Scientist: The target is the archaeal DNA/RNA-binding protein Alba, and the binder is a nanobody, numbered sequentially along its chain.

Target: MVQAAPSEEKGFQERRPERTSPPNHIYVGKKPVMSYAMSALIQLTQSDEIVVKARGMAISRAVDVAEIVSKRLGNNAFTVKDIKIDTELVGAGEEARNVSTIEIVVGKK

Starting nanobody: QVQLQESGGGLVQAGGSLRLSCAASGNTISGNVMGWYRQAPGKEREFVAAISSFGITFYADSVKGRFTISRDNAKNTVYLQMNSLKPEDTAVYYCASINHGYWGQGTQVTVSS

Colleague: Every structure here is computed, and every effect on binding is a judgment drawn from a model's assessment of the interface, not a measurement.

Scientist: What happens with F54L and F58Y in CDR2, plus I98V and N99Y in CDR3?

Colleague: That mutant is a far poorer predicted binder, with no reliable placement on Alba, so the starting nanobody remains the working design. There, F54 has no steady contact, F58 rests on target S35 and M38, and I98 on target L41 and I42. N99 lies against target L73 and G74, hydrogen-bonding to the L73 backbone. Tyrosine might be too big there, but any of the four substitutions could contribute.

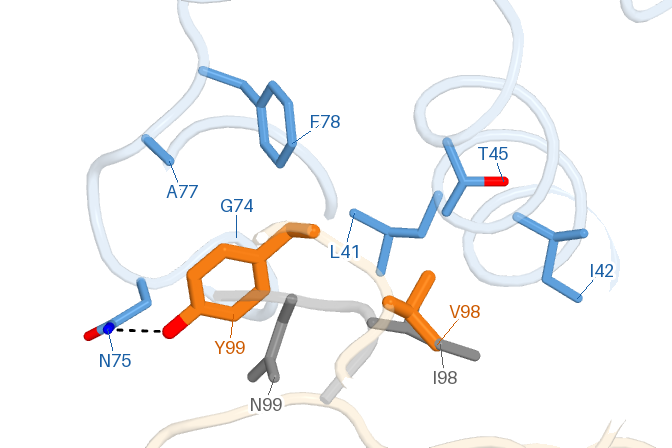
N99Y and I98V near target L41, I42, G74 and F78, with old side chains gray, new ones orange and target residues blue. Here and below, any dashes link polar atoms that lie close in one sampled model; the text counts only contacts that most of the models share.

Scientist: How about F54Y with F58Y?

Colleague: Predicted binding is essentially unchanged, and neither is kept. Y54 reaches target L73, while Y58 retains the packing on target S35 and M38 and adds hydrogen bonds to the M34 and S35 backbone. Those bonds may only repay the cost of taking a hydroxyl out of water.

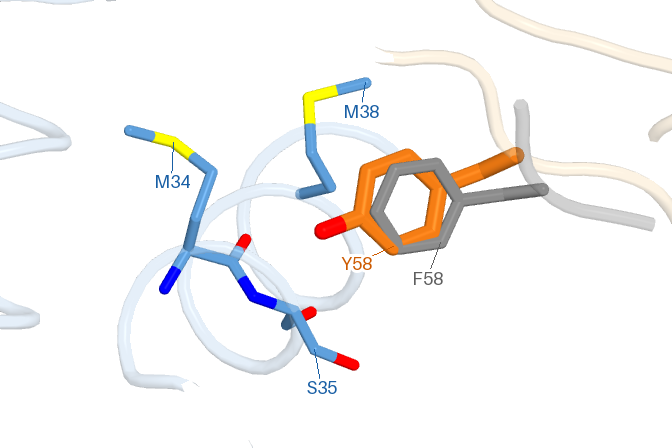
F58Y beside target M34, S35 and M38.

Scientist: And F58L with I98V?

Colleague: There is no clear predicted gain or loss, so the working design stays. L58 keeps target M38 and trades S35 for S39, and V98 still covers target L41 and I42. Smaller hydrophobic side chains seem adequate at both positions. Since F58Y and I98V each appear in a neutral mutant, the earlier loss more likely involves F54L or N99Y.

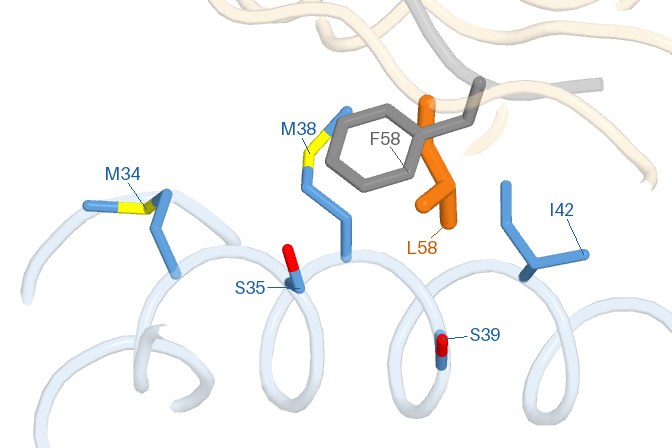
F58L near target S35, M38 and S39.

Scientist: What do I98L, N99V and H100Y do in CDR3?

Colleague: They are predicted to boost binding, and this becomes the working design. L98 adds target T45 to its contacts with L41 and I42. V99 gives up the hydrogen bond to target L73 and sits against L41 and G74. Y100 hydrogen-bonds to target N75, as histidine does, and the backbone of binder G31 gains a bond to N75 too. A closer hydrophobic fit around target L41 plausibly helps, though the credit belongs to the trio.

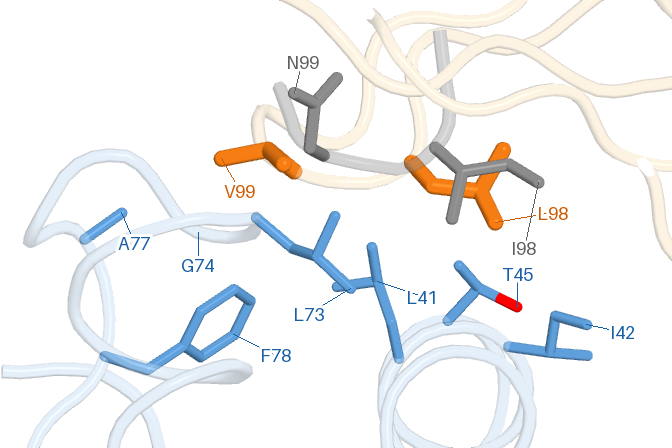
N99V and I98L among target L41, I42, T45 and G74.

Scientist: What about V33G in CDR1 together with V99Y?

Colleague: The predicted loss is large, and neither is carried forward. V33 touches target M38, L41 and L73, a hydrophobic patch that glycine has no side chain to cover. Tyrosine must also fit where the compact V99 meets target L41 and G74. With no dependable pose for the mutant, either explanation is an inference.

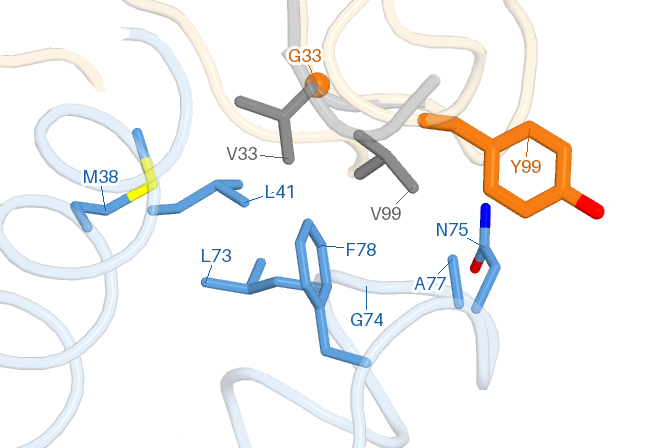
V99Y and V33G, laid onto the working design's pose, near target M38, L41, L73 and G74.

Scientist: Suppose the substitutions are G31A in CDR1 and V99L.

Colleague: These are predicted to diminish binding sharply, so we keep the working design. The mutant has no trustworthy pose. Alanine could disturb the loop shape that lets G31 bond to target N75, and leucine reaches farther than valine, perhaps too far for the space by target L41 and G74.

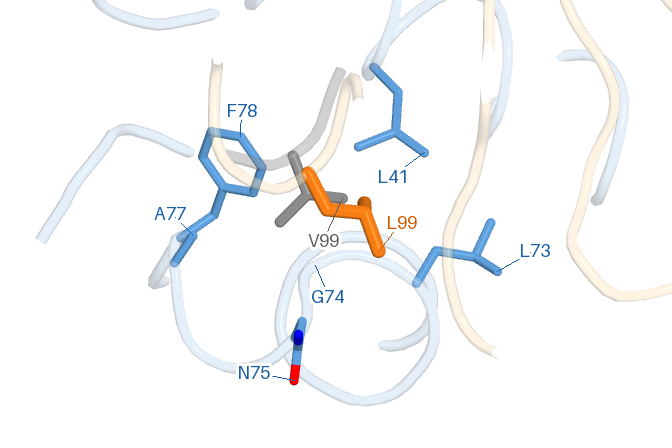
V99L near target L41, G74 and F78.

Scientist: How does A50T in CDR2 fare with Y100L?

Colleague: It is a much poorer predicted binder, with no settled position on the target, and is set aside. A50 only grazes target M38 and I42, and threonine brings a branch and a hydroxyl toward those nonpolar side chains. Leucine cannot replace the Y100 side chain's ability to hydrogen-bond with target N75. Either could matter.

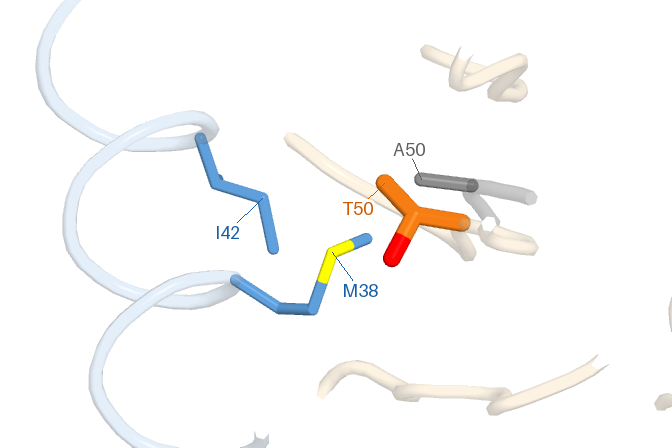
A50T beside target M38 and I42.

Scientist: And F58D with V99F?

Colleague: A steep predicted loss follows, leaving the working design in place and no credible pose to inspect. Aspartate puts a charge where F58 meets the nonpolar target M38, and phenylalanine puts a ring where V99 meets target L41 and G74. Every mutant so far with a bulky residue at 99 fares badly, which suggests tight space, although each carries other changes.

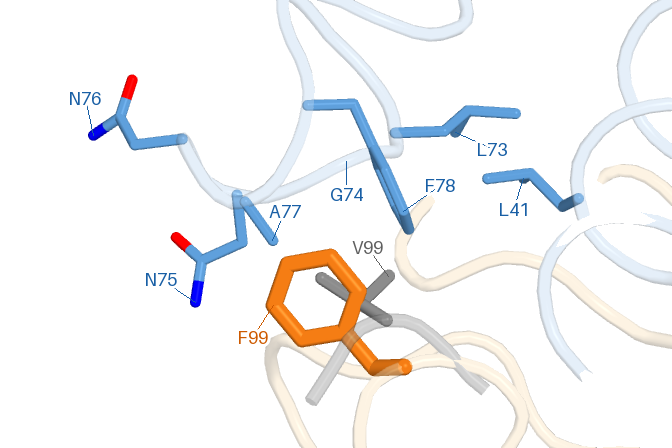
V99F near target L41, L73, G74 and F78.

Scientist: What comes of G31S and Y100S?

Colleague: They are predicted to diminish binding and are not kept. In the working design, both the G31 backbone and Y100 hydrogen-bond to target N75. S31 only brushes it, and S100 has no steady contact at all. Serine has a hydroxyl, but probably lacks the reach needed from position 100.

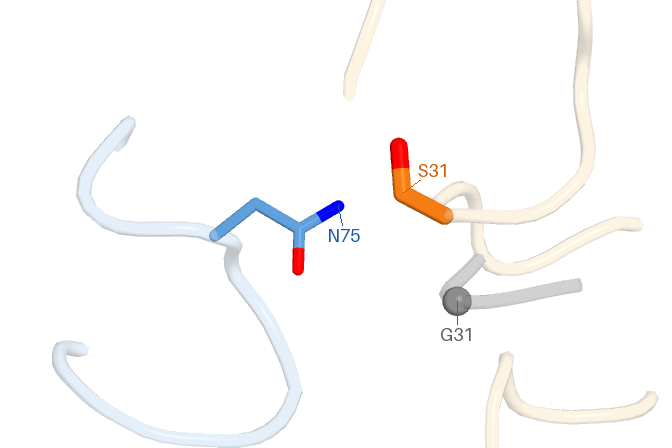
G31S beside target N75.

Scientist: Take N32T in CDR1, I51L in CDR2 and L98R.

Colleague: That is a far poorer predicted binder, which cannot be placed with confidence, so nothing carries over. N32 hydrogen-bonds to target N75, which the shorter threonine may not reach, while I51 hardly meets target M38. L98 lies on target L41, I42 and T45, a largely nonpolar surface that should suit a charged arginine poorly. That is a plausible cause, but it is not isolated.

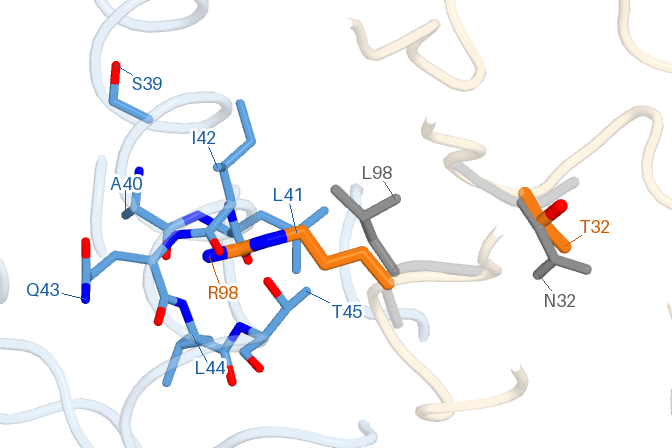
L98R and N32T, laid onto the working design's pose, with target L41, I42 and T45.

Scientist: What about N32L with S52P in CDR2?

Colleague: Predicted binding stays about level, and the working design stands. Binder positions 31 and 32 both lose their hydrogen bonds to target N75, and V33 loses target M38 and L73. Meanwhile P52 presses on M38, which serine only skims. That may compensate, but the contacts don't fully explain the tie.

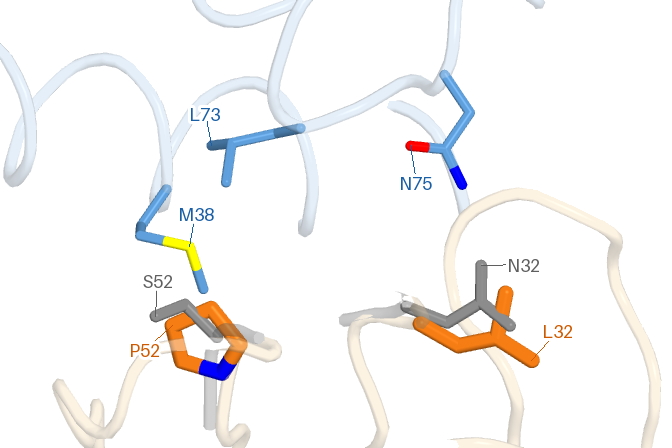
S52P and N32L near target M38, L73 and N75.

Scientist: And F58I with L98V?

Colleague: The pair is neither a better nor a poorer predicted binder, so it is not adopted. I58 keeps target M38, and V98 keeps target L41 and I42 but loses T45. Binder Y37 stops packing on target T45, and backbone bonds from binder G31 to target N75 and binder R45 to target Q46 disappear, while Y100 gains packing on N75. Preserving the main hydrophobic contacts may be enough.

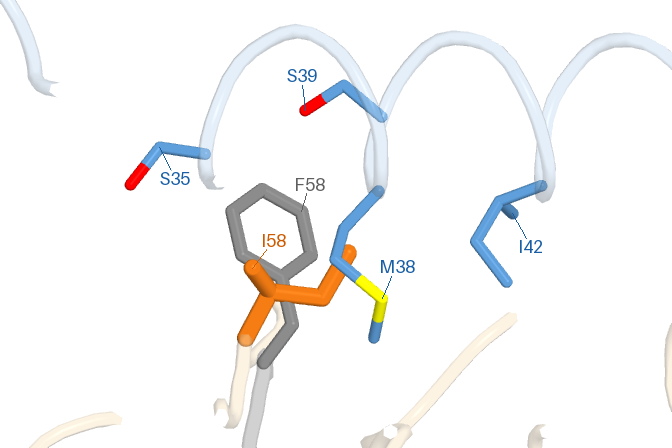
F58I near target S35, M38 and I42.

Scientist: What happens with G31N and F54E?

Colleague: They give a predicted gain, and both enter the working design. F54 has no steady partner, whereas the negatively charged E54 forms a salt bridge with target R72. N31 keeps the backbone bond to target N75, so glycine is not essential there, and V99 picks up target F78. The charge pair is the most evident explanation, though G31N may contribute.

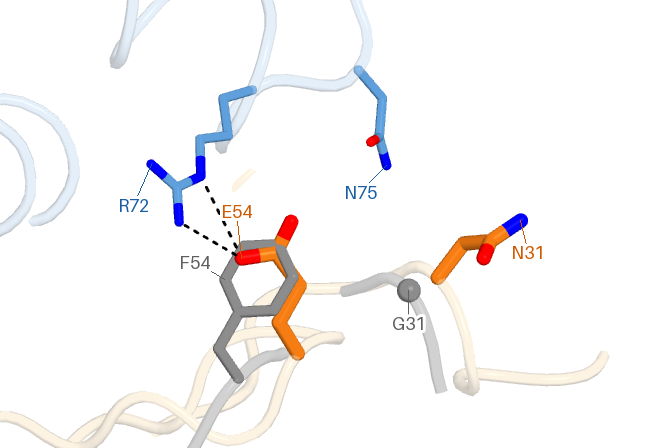
F54E and G31N with target R72 and N75.

Scientist: How about T28S in CDR1, with G55R, I56G and F58S in CDR2?

Colleague: This is a better predicted binder and becomes the working design. Positions 28 and 55 make no steady contact before or after. I56 rests on target M34, whereas G56 only grazes M38, and S58 keeps M38 but gives up the phenylalanine's contacts with S35 and I42. Binder A50 now packs on target I42, and S52 on M38 and L73, although V33 loses L41 and L73, and L98 loses L41. Less bulk may let CDR2 settle closer, but the contacts alone don't account for the gain.

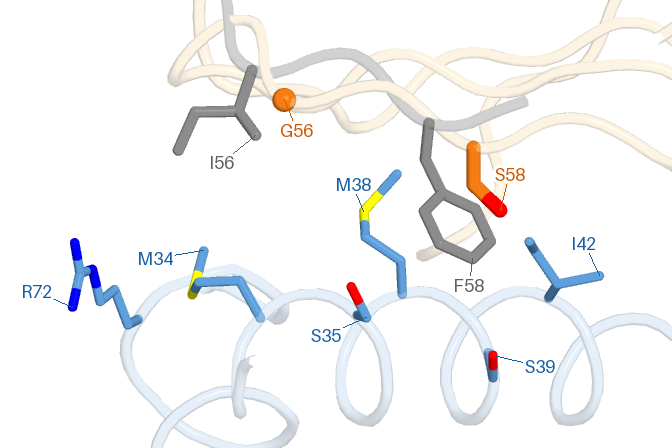
F58S and I56G near target M34, S35, M38 and I42.

Scientist: What do S53T and S58F in CDR2 do alongside L98N?

Colleague: They are predicted to diminish binding greatly, with no convincing pose, and are dropped. S53 only just touches target L73. Phenylalanine at 58 is tolerated against target M38 in earlier designs, though CDR2 has since changed. That points tentatively to L98N, which puts a polar amide where leucine covers target I42 and T45.

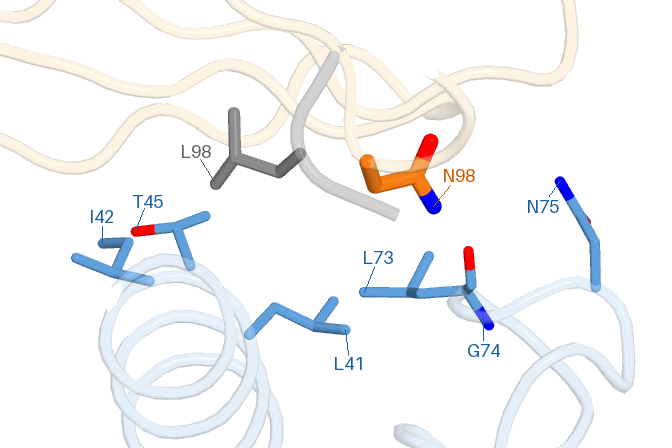
L98N, laid onto the working design's pose, near target L41, I42 and T45.

Scientist: And V33Y, G56N and Y100F?

Colleague: The result is a large predicted loss, so the working design is unchanged. Y33 extends the valine's contact with target M38 to L41 and L73, and N56, like glycine, just brushes M38. Binder L98 gains target L41, V99 gains L73, and Y37 bonds to the I42 backbone. But F100 lacks a hydroxyl and merely rests against target N75, N31 loses its bond to N75, and S52 loses M38 and L73. The added packing apparently cannot offset these losses.

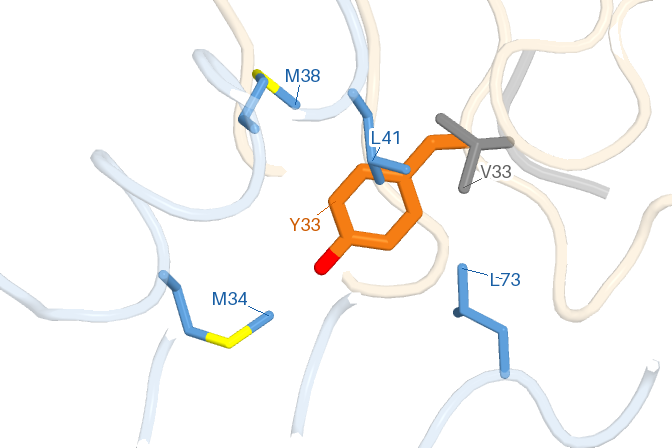
V33Y among target M38, L41 and L73.

Scientist: What about A50G with I51L?

Colleague: It is a far poorer predicted binder, lacking a reliable pose, and is not kept. Glycine removes the methyl group that A50 sets against target I42. I51 scarcely touches target M38, so leucine might act through the loop's shape instead. Both mutants containing I51L fare badly, but neither isolates it.

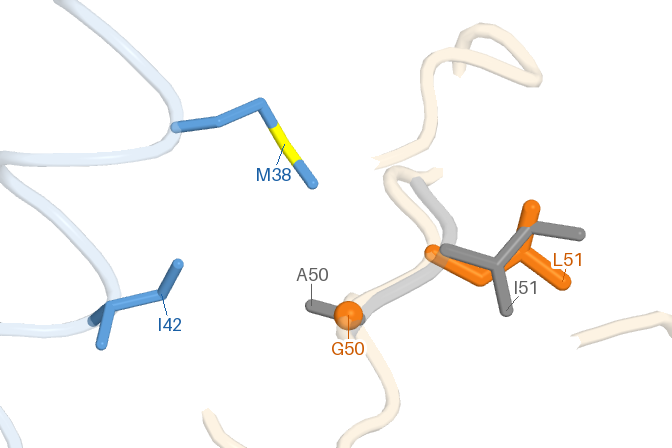
A50G and I51L, laid onto the working design's pose, near target M38 and I42.

Scientist: Which design is best overall?

Colleague: The one carrying T28S, G31N, F54E, G55R, I56G, F58S, I98L, N99V and H100Y. It is a far better predicted binder than the start, with a confidently modelled interface.

Its sequence is: QVQLQESGGGLVQAGGSLRLSCAASGNSISNNVMGWYRQAPGKEREFVAAISSERGTSYADSVKGRFTISRDNAKNTVYLQMNSLKPEDTAVYYCASLVYGYWGQGTQVTVSS

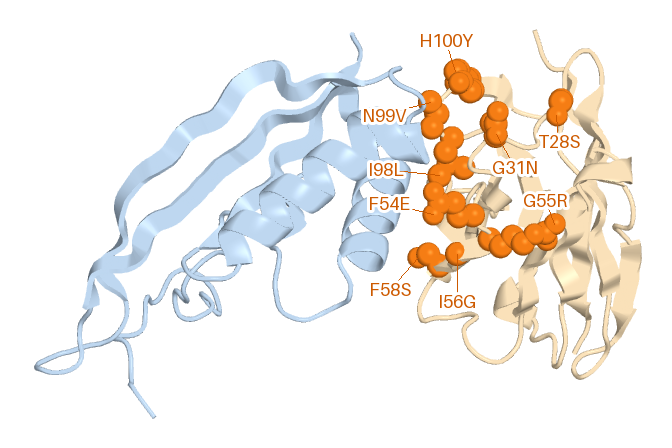
The final complex, with the target pale blue, the binder pale orange and side chains that differ from the start as orange spheres.

Scientist: So what does Alba want from a binder?

Colleague: The predictions favor close, mostly nonpolar cover of its helical face. Binder V33, S52 and S58 meet target M38, while F47, A50 and L98 meet target I42, and framework Y37 hydrogen-bonds to target T45. Position 98 suits leucine, isoleucine or valine, and 99 suits a compact residue such as valine against target G74 and F78. Position 58 accepts several uncharged side chains, with small residues at 56 and 58 in the best design. Around this patch, the predictions favor polar partners: glutamate at 54 for target R72, and tyrosine at 100 with the backbone of 31 for target N75.

They disfavor bulk at 99, polar or charged residues at 98, and side chains at 100 that cannot hydrogen-bond to target N75. Replacing V33, A50 or I51 also looks risky. All of these cautions come from combined substitutions, so they are patterns in the predictions rather than isolated effects.